Researcher: The target is a bacterial cytoplasmic protein, with this sequence: MDHSTPSRKELIELAHYRMPFGKYKGRLLYELPLPYLVWFRGKGFPPGKLGRNLQIVFGMKENGLEGMLARIRKEFPRQNP

The starting antibody Fv, with heavy (HC) and light (LC) chains each numbered sequentially, is: VH: QVQLLESGAVLARPGTSVKISCKASGFTIKNYMMHWVKQRPGQGLEWIGGNHTFFGITMYDPKFQGRVTITADTSTSTVFMELSSLRSEDTAVYYCARIQATSRAYWGQGTLVTVSS VL: DIQMTQSPSSLSASVGDRVTITCKASQDIYKELSWYQQKPEKAPKSLIYYADKLADGVPSRFSGSGSGTDYTLTISSLQPEDFATYYCLQTKKLPWTFGGGTKVEIK

The predicted pose of the binder on its target:
Amino acid sequence: MDHSTPSRKELIELAHYRMPFGKYKGRLLYELPLPYLVWFRGKGFPPGKLGRNLQIVFGMKENGLEGMLARIRKEFPRQNP
Amino acid sequence: QVQLLESGAVLARPGTSVKISCKASGFTIKNYMMHWVKQRPGQGLEWIGGNHTFFGITMYDPKFQGRVTITADTSTSTVFMELSSLRSEDTAVYYCARIQATSRAYWGQGTLVTVSS
Amino acid sequence: DIQMTQSPSSLSASVGDRVTITCKASQDIYKELSWYQQKPEKAPKSLIYYADKLADGVPSRFSGSGSGTDYTLTISSLQPEDFATYYCLQTKKLPWTFGGGTKVEIK
């Protein structure tokens, strides 16, 4: 599991990252409901990039910081979806 | 055995600065947003701001922006709040806290700052 | 900013009474609300987090409920040690905002 602080480039990519499957397929990761993320954490976040991104989003949302990702998405709208 | 231990009471003159500290034990502060909360005598609680070292983020309530600086030193497990250009309305108890939406909160004992001419 | 309206501002109740305190948010906070108890000259104490989760060591007579904009703290049978001021806090959106507080006096 990657515990490193996300870079600026990684945060820009995360701001555009969409859920690839499940109940919320297609939804921006930072827009996932916190109860869903709590459930997912209890189940275990998946390995790889999706799991790392979910972990970062979870940490941001439980501290009220997901608004930063929304701001980044507005500021960098041409980032790959 | 999470504990937050704040520095002692401060008596300060208007126009000066104060820096107070909050030493954490029982957890790694890098992984949590650490907050400061103001309470004027006989009044309610007011969020000042917080710092999350892992994300490299410090956030402030706009009404404190420009006068408050929140920093952290992970090597000493200590969070700081510096408040400048002190006024009489800054007389208050200042709490540090570890607060998250999905877990219980922990509070320091409070630091009384008295601003008097 | 999200405004938190807490009511009542004060109340008097007898030991054994059921006490209900409410907080209303100016917008949906998706259960990101916590409740704190504060006694005179003491730090706030965590009671409830995530709207309805009881913090370890808090007596089961305390409970939280609610969703959307409307949240409630209930003390099912008031005890003498519950004389205190109670605050809610929304943690959905910065700046974080507390309710104005409810002073509970035991008669």

Modeller: All structures and outcomes here are computed predictions, with no experimental check.

Researcher: True or false: HC T102S with LC K92Q would outperform the starting design.

Modeller: False, they are predicted to tie. HC Ser102 keeps threonine's contact with target Leu34 and its hydrogen bonding to target Glu62. LC Gln92 gives up a salt bridge to target Glu66 but escapes the like charge of target Lys61, so those effects may cancel. The starting design remains the incumbent.

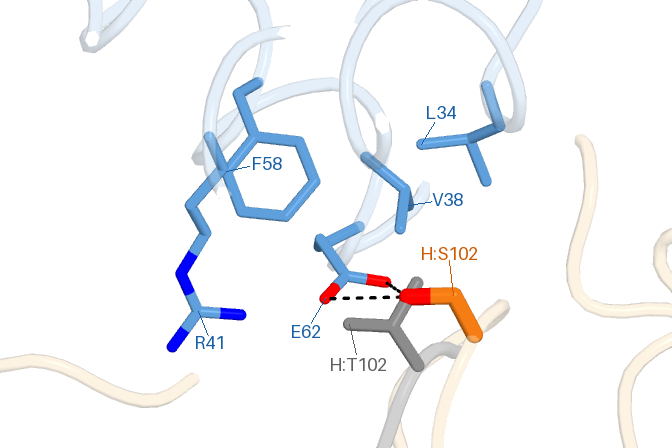
HC T102S near target Leu34, Val38 and Glu62, with the old side chain gray, the new one orange and target residues blue. The close-ups each come from a single predicted structure, whose polar contacts are dashed; some don't hold up in repeat predictions, and the text doesn't count them.

Researcher: Would HC F55K make a stronger or a weaker candidate?

Modeller: Neither; it seems equivalent in the predictions. HC Phe55 rests against target Pro6, Ile56, Gly59 and Met60, whereas lysine finds no steady partner, and neighbouring HC Phe54 loses some contacts too. LC Tyr30 gains target Pro33, but the contacts don't really explain the tie.

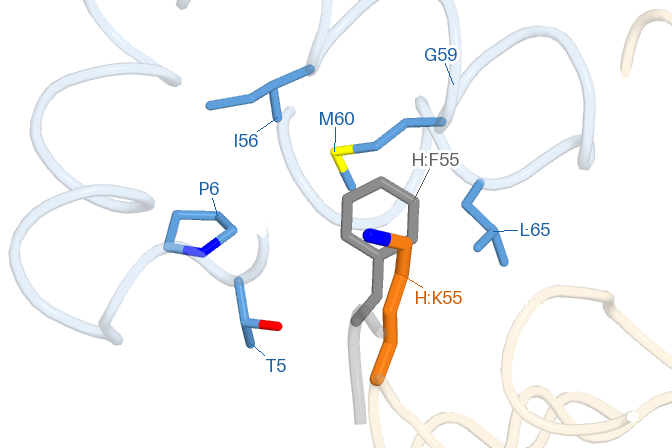
HC F55K near target Pro6, Ile56, Gly59 and Met60.

Researcher: If HC H52P and HC A101L were made, would binding suffer?

Modeller: Yes, predicted binding suffers badly. HC His52 only grazes target Asn63, and proline makes no lasting contact. HC Leu101 keeps alanine's backbone hydrogen bond with target Glu62 but leans on target Lys61 instead. The pose shifts, and HC Phe54 loses much of its hold on the target's N-terminal segment. Proline's rigidity or leucine's bulk could be responsible.

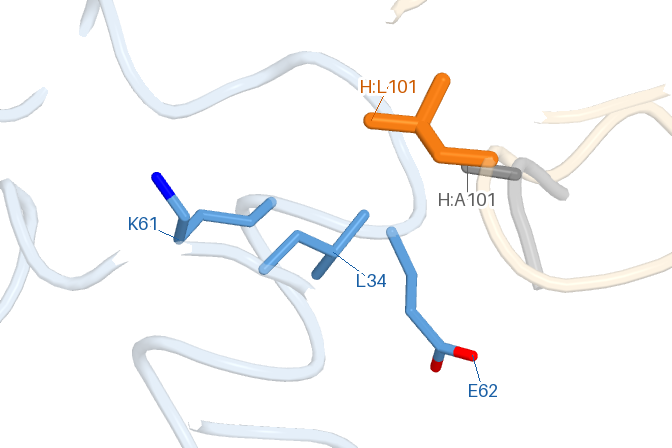
HC A101L near target Leu34, Lys61 and Glu62.

Researcher: True or false: LC E32Y would outperform the incumbent.

Modeller: True, it is predicted to outperform it. LC Glu32 lies against hydrophobic target Leu34 and close to target Glu66, another negative charge. Tyrosine keeps the leucine contact and removes the likely repulsion, while HC Thr102 gains a backbone hydrogen bond to target Glu62. This design becomes the incumbent.

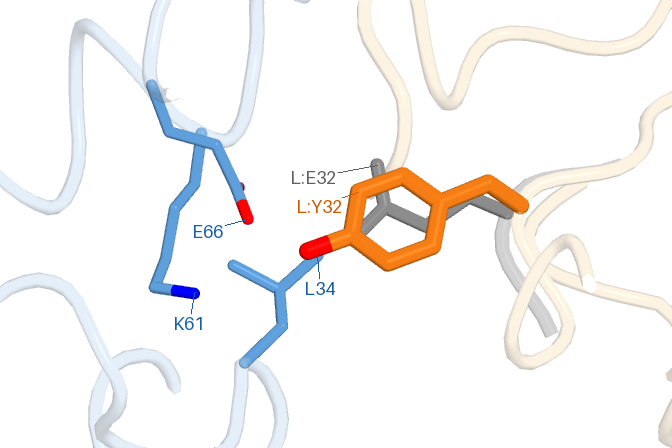
LC E32Y near target Leu34, Lys61 and Glu66.

Researcher: Is HC Y32L with HC I99Y stronger or weaker?

Modeller: Weaker, the predictions suggest. Before and after, HC position 32 only brushes target Asn63, and HC position 99 only brushes target Glu62 and Asn63. Nearby contacts reshuffle, and HC Thr102 loses its backbone hydrogen bond. The cost may be indirect, through loop shape.

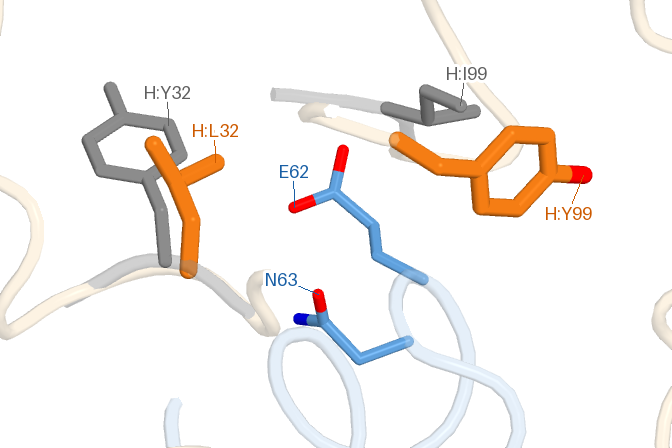
HC I99Y and HC Y32L near target Glu62 and Asn63.

Researcher: Would binding suffer with HC F54Y and HC A101L?

Modeller: Yes, it is expected to. HC Tyr54 trades target His3 for Met1 and adds a hydrogen bond to the backbone of target Ser4. HC Leu101 reaches target Leu34, but adjacent HC Thr102 loses target Val38. Leucine may be crowding its loop, though this pair can't establish that.

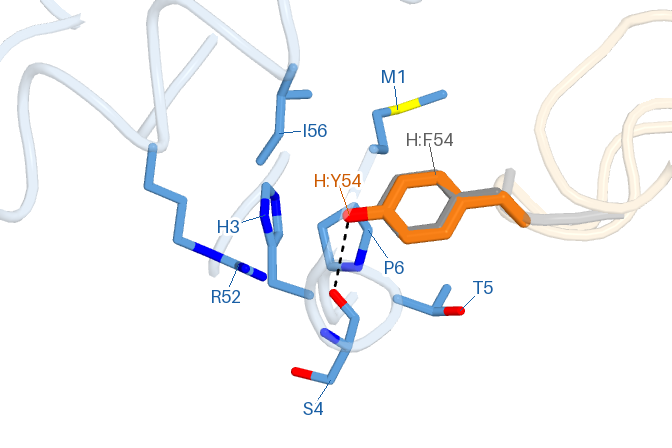
HC F54Y near target Met1, His3, Ser4, Thr5 and Pro6.

Researcher: True or false: HC A101P with LC Y32W would beat the incumbent.

Modeller: False, it is predicted to fall far short, and its placement is too uncertain to read contacts from. Proline lacks an amide hydrogen and restricts the backbone, which could disrupt the bond between HC Ala101 and target Glu62. Tryptophan might also be too large beside target Leu34.

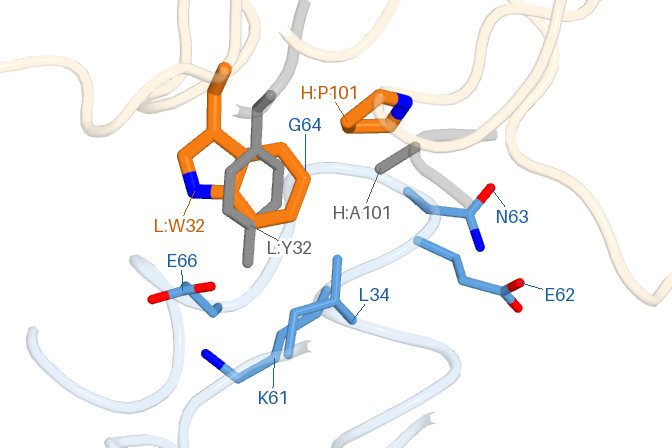
HC A101P and LC Y32W near target Leu34, Glu62 and Glu66.

Researcher: Does HC S103I with LC Y32V give a stronger or a weaker candidate?

Modeller: Neither; the two are modelled as equivalent. HC position 103 stays peripheral, grazing target Arg41 instead of Glu62. LC Val32 hardly reaches target Leu34, so tyrosine's earlier benefit may owe more to removing the negative charge than to adding a ring. The incumbent stays.

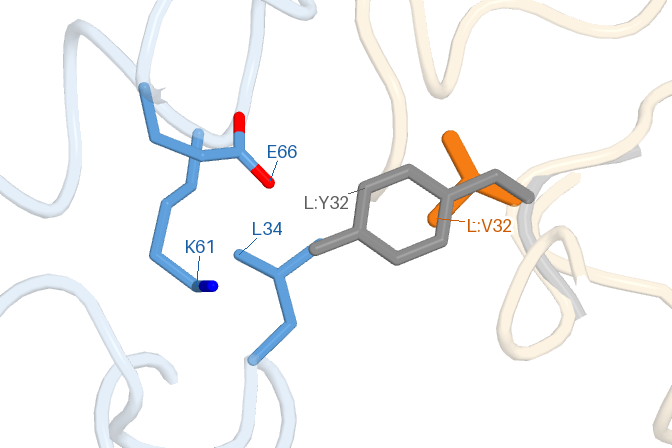
LC Y32V near target Leu34, Lys61 and Glu66.

Researcher: If HC F55Y and HC I57P were made, would binding suffer?

Modeller: Yes, predicted binding declines. HC Tyr55 keeps target Met60 and Leu65 but loses Pro6, Ile56 and Gly59. HC Ile57 covers target Leu65 and Met68, a good hydrophobic match that proline abandons. Proline may also distort the loop, since HC Phe54 loses its backbone hydrogen bond to target Thr5.

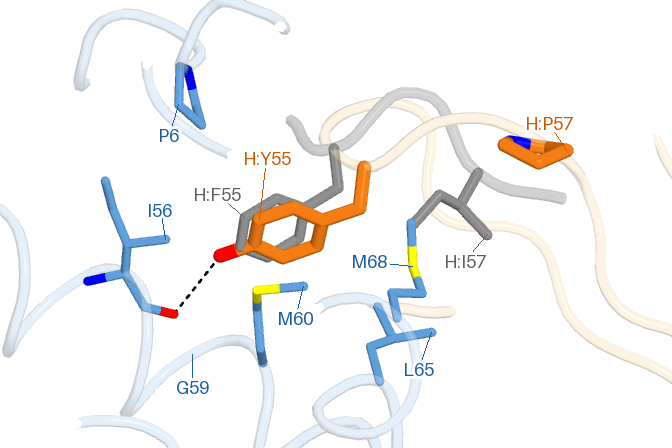
HC F55Y and HC I57P near target Ile56, Met60, Leu65 and Met68.

Researcher: True or false: HC F54V with LC Y50M would outperform the incumbent.

Modeller: False, the prediction is a tie. HC Val54 loses the ring's packing along target His3 to Pro6 but keeps the backbone bond to target Thr5. Flexible, hydrophobic LC Met50 retains tyrosine's contacts with target Leu34 and Pro35 and adds Val38. Either the changes offset each other or neither ring is essential.

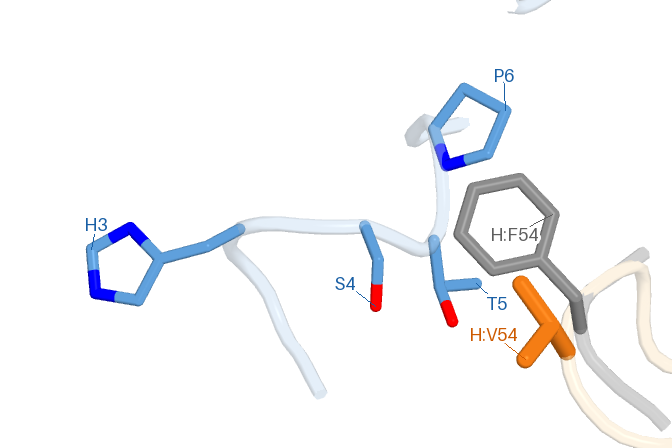
HC F54V near target His3, Ser4, Thr5 and Pro6.

Researcher: Would HC F55T with HC I57H be stronger or weaker?

Modeller: Weaker, it seems from the predictions. Small HC Thr55 leaves phenylalanine's patch and only skims target Leu65 and Met68. HC His57 still contacts both, but is more polar than isoleucine. Since lysine at HC 55 is tolerated, I suspect the histidine or the combination.

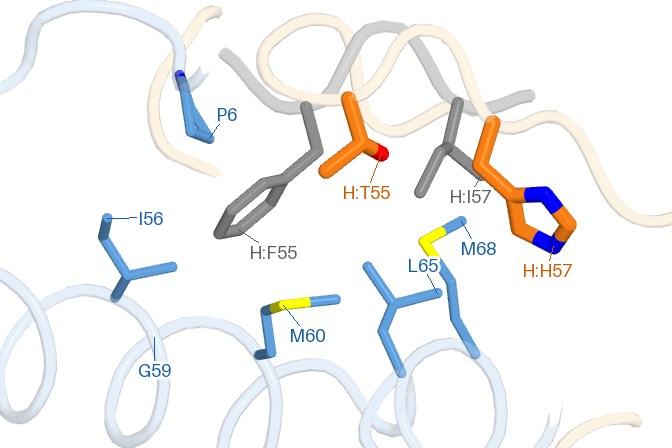
HC F55T and HC I57H near target Ile56, Met60, Leu65 and Met68.

Researcher: Do HC K30Q and HC F54Y hurt binding?

Modeller: No, it is expected to hold steady. HC Lys30 has only a glancing contact with target Thr5 to lose, and glutamine makes no steady one. HC Tyr54 again reaches target Met1 and bonds to the Ser4 backbone. Its tolerance here points toward HC A101L as the liability in their earlier pairing.

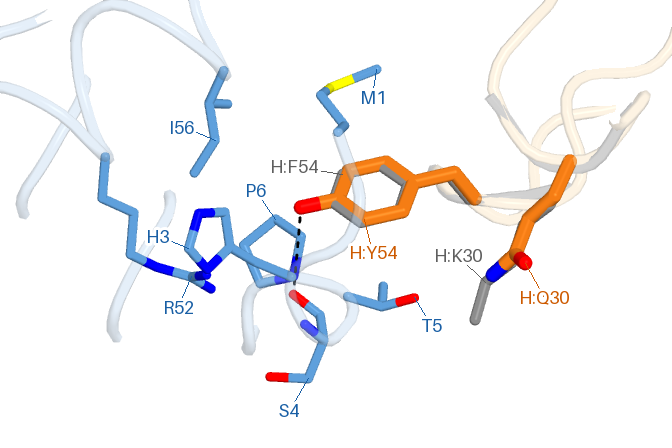
HC F54Y and HC K30Q near target Met1, Ser4, Thr5 and Pro6.

Researcher: True or false: HC F55W with LC L94N would outperform the incumbent.

Modeller: False, it is predicted to underperform. The larger HC Trp55 gains target Leu11 and loses Gly59. LC Asn94 replaces leucine's packing against target Gly64 with a hydrogen bond to that residue's backbone. Meanwhile HC Gln100 and Thr102 lose hydrogen bonding to target Glu62, which may matter, though either substitution could be the cause.

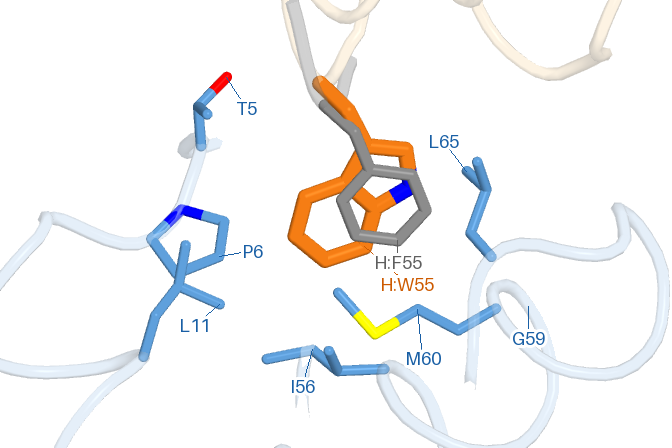
HC F55W near target Pro6, Leu11, Ile56 and Met60.

Researcher: Is HC H52Y with HC T102W a stronger or a weaker candidate?

Modeller: Stronger, by the predictions. HC Tyr52 lies against target Asn63 and Leu65, as histidine does in the incumbent. HC Trp102 gives up threonine's side-chain hydrogen bond to target Glu62, keeps the backbone one, and covers target Pro35 as well as Leu34 and Val38. A broad ring plausibly suits that hydrophobic helical surface, though the effects aren't separated. Both substitutions are carried into the new incumbent.

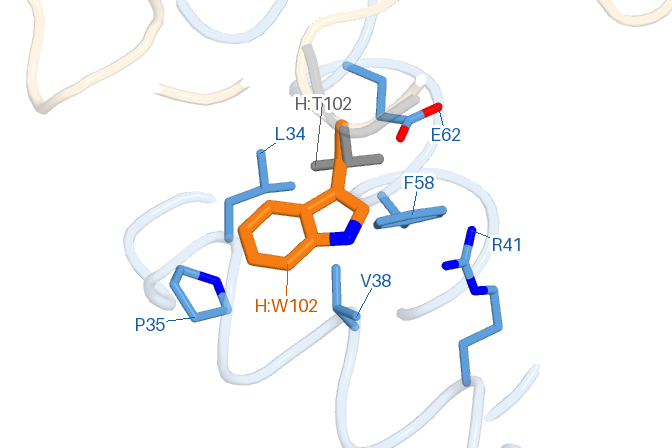
HC T102W near target Leu34, Pro35, Val38 and Glu62.

Researcher: If HC F54H and HC F55M were made, would binding suffer?

Modeller: No, modelled binding holds steady. HC His54 trades packing along target Ser4 to Pro6 for contact with target His3, including a hydrogen bond to its backbone, and keeps the bond to target Thr5. HC Met55 covers target Pro6, Ile56 and Met60 just as phenylalanine does, so a ring seems optional there.

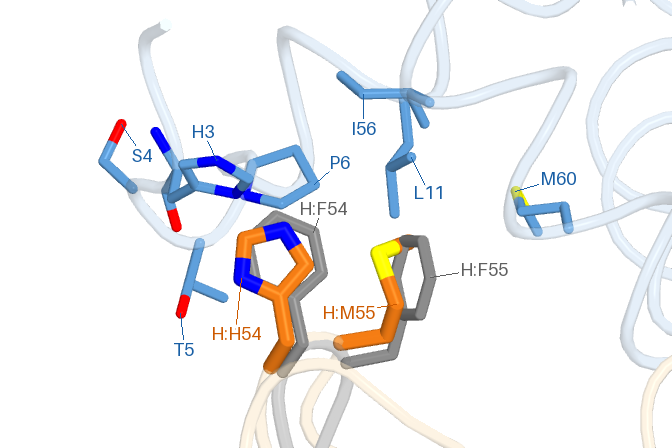
HC F54H and HC F55M near target His3, Thr5, Pro6, Ile56 and Met60.

Researcher: True or false: HC F55Y alone would outperform the incumbent.

Modeller: False, they are predicted to finish level. Tyrosine keeps target Pro6 and Met60 and lets go of Ile56 at no evident cost. That casts suspicion on HC I57P in their earlier pairing, although the incumbent has since changed.

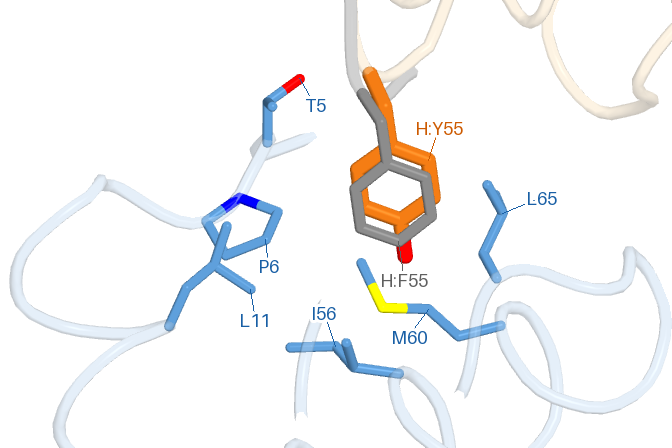
HC F55Y near target Pro6, Ile56 and Met60.

Researcher: Would HC I57Y with HC A101L be stronger or weaker?

Modeller: Weaker, it appears from the modelling. HC Tyr57 keeps isoleucine's partners, target Leu65 and Met68. HC Leu101 retains the backbone bond to target Glu62 and reaches target Leu34, but LC Tyr32 loses its own contact with that leucine. This hints at crowding again, without clearing HC Tyr57.

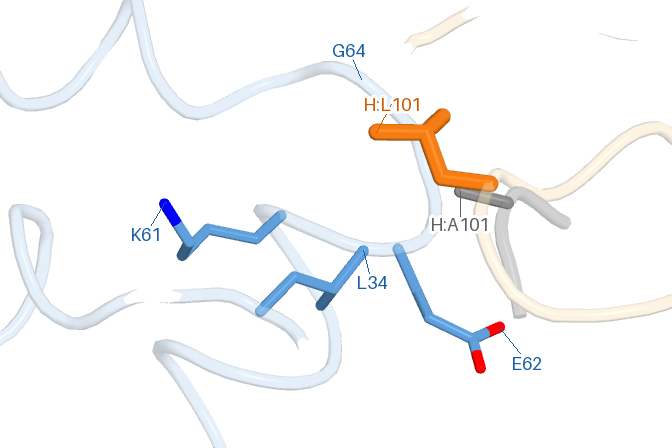
HC A101L near target Leu34, Lys61 and Glu62.

Researcher: Would binding suffer with HC Y52L?

Modeller: No, it is predicted to hold steady. Leucine keeps target Asn63 and loses Leu65, so the tyrosine ring seems dispensable. That favors HC Trp102 as the source of the earlier gain, though replacing HC His52 may also have helped. The incumbent stays.

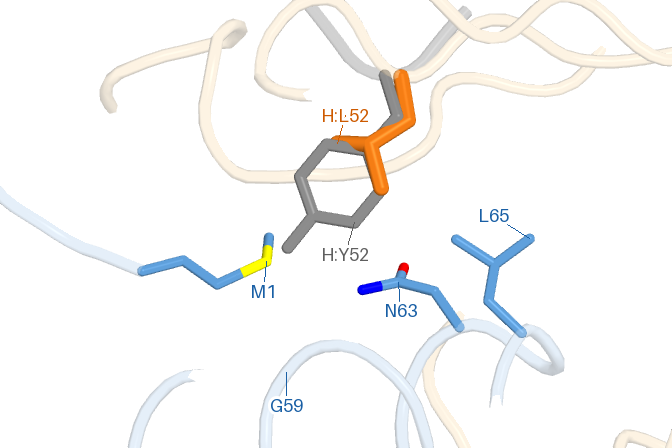
HC Y52L near target Gly59, Asn63 and Leu65.

Researcher: Which design is best overall?

Modeller: The one carrying LC E32Y, HC H52Y and HC T102W. It is predicted to be far better than the start, with a confidently modelled interface: VH: QVQLLESGAVLARPGTSVKISCKASGFTIKNYMMHWVKQRPGQGLEWIGGNYTFFGITMYDPKFQGRVTITADTSTSTVFMELSSLRSEDTAVYYCARIQAWSRAYWGQGTLVTVSS VL: DIQMTQSPSSLSASVGDRVTITCKASQDIYKYLSWYQQKPEKAPKSLIYYADKLADGVPSRFSGSGSGTDYTLTISSLQPEDFATYYCLQTKKLPWTFGGGTKVEIK

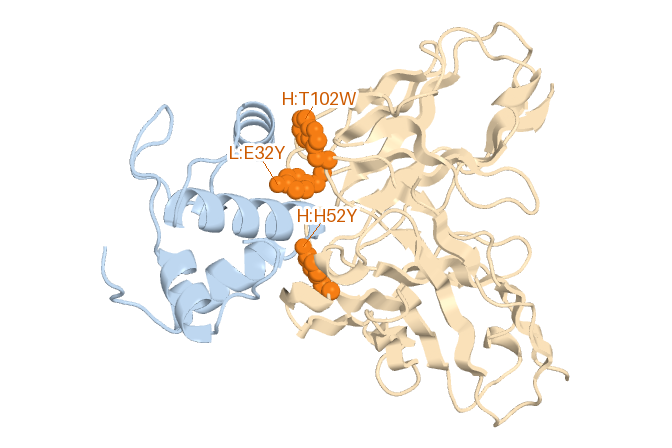
The final complex, with the target pale blue, the binder pale orange and side chains that differ from the start as orange spheres.

Researcher: What does this target want from a binder?

Modeller: The predictions favor hydrophobic cover for target Leu34, Pro35 and Val38, with a large aromatic at HC 102 and tyrosine or methionine at LC 50. They favor an uncharged residue at LC 32, near target Glu66. Target Glu62 takes hydrogen bonds from HC Gln100 and the backbone of HC 101 and 102. Alanine looks safest at HC 101, since every design with leucine or proline there fares worse, albeit always alongside another substitution.

Isoleucine at HC 57 is likewise the favored cover for target Leu65 and Met68. HC Met33, HC Tyr52 and LC Trp96 surround target Asn63, with LC Leu94 over target Gly64. HC 54 and 55 accept varied side chains, and extra contacts there bring no predicted gain. The features to avoid appear to be negative charge at LC 32, bulk at HC 101 and prolines in these contacting HC loops.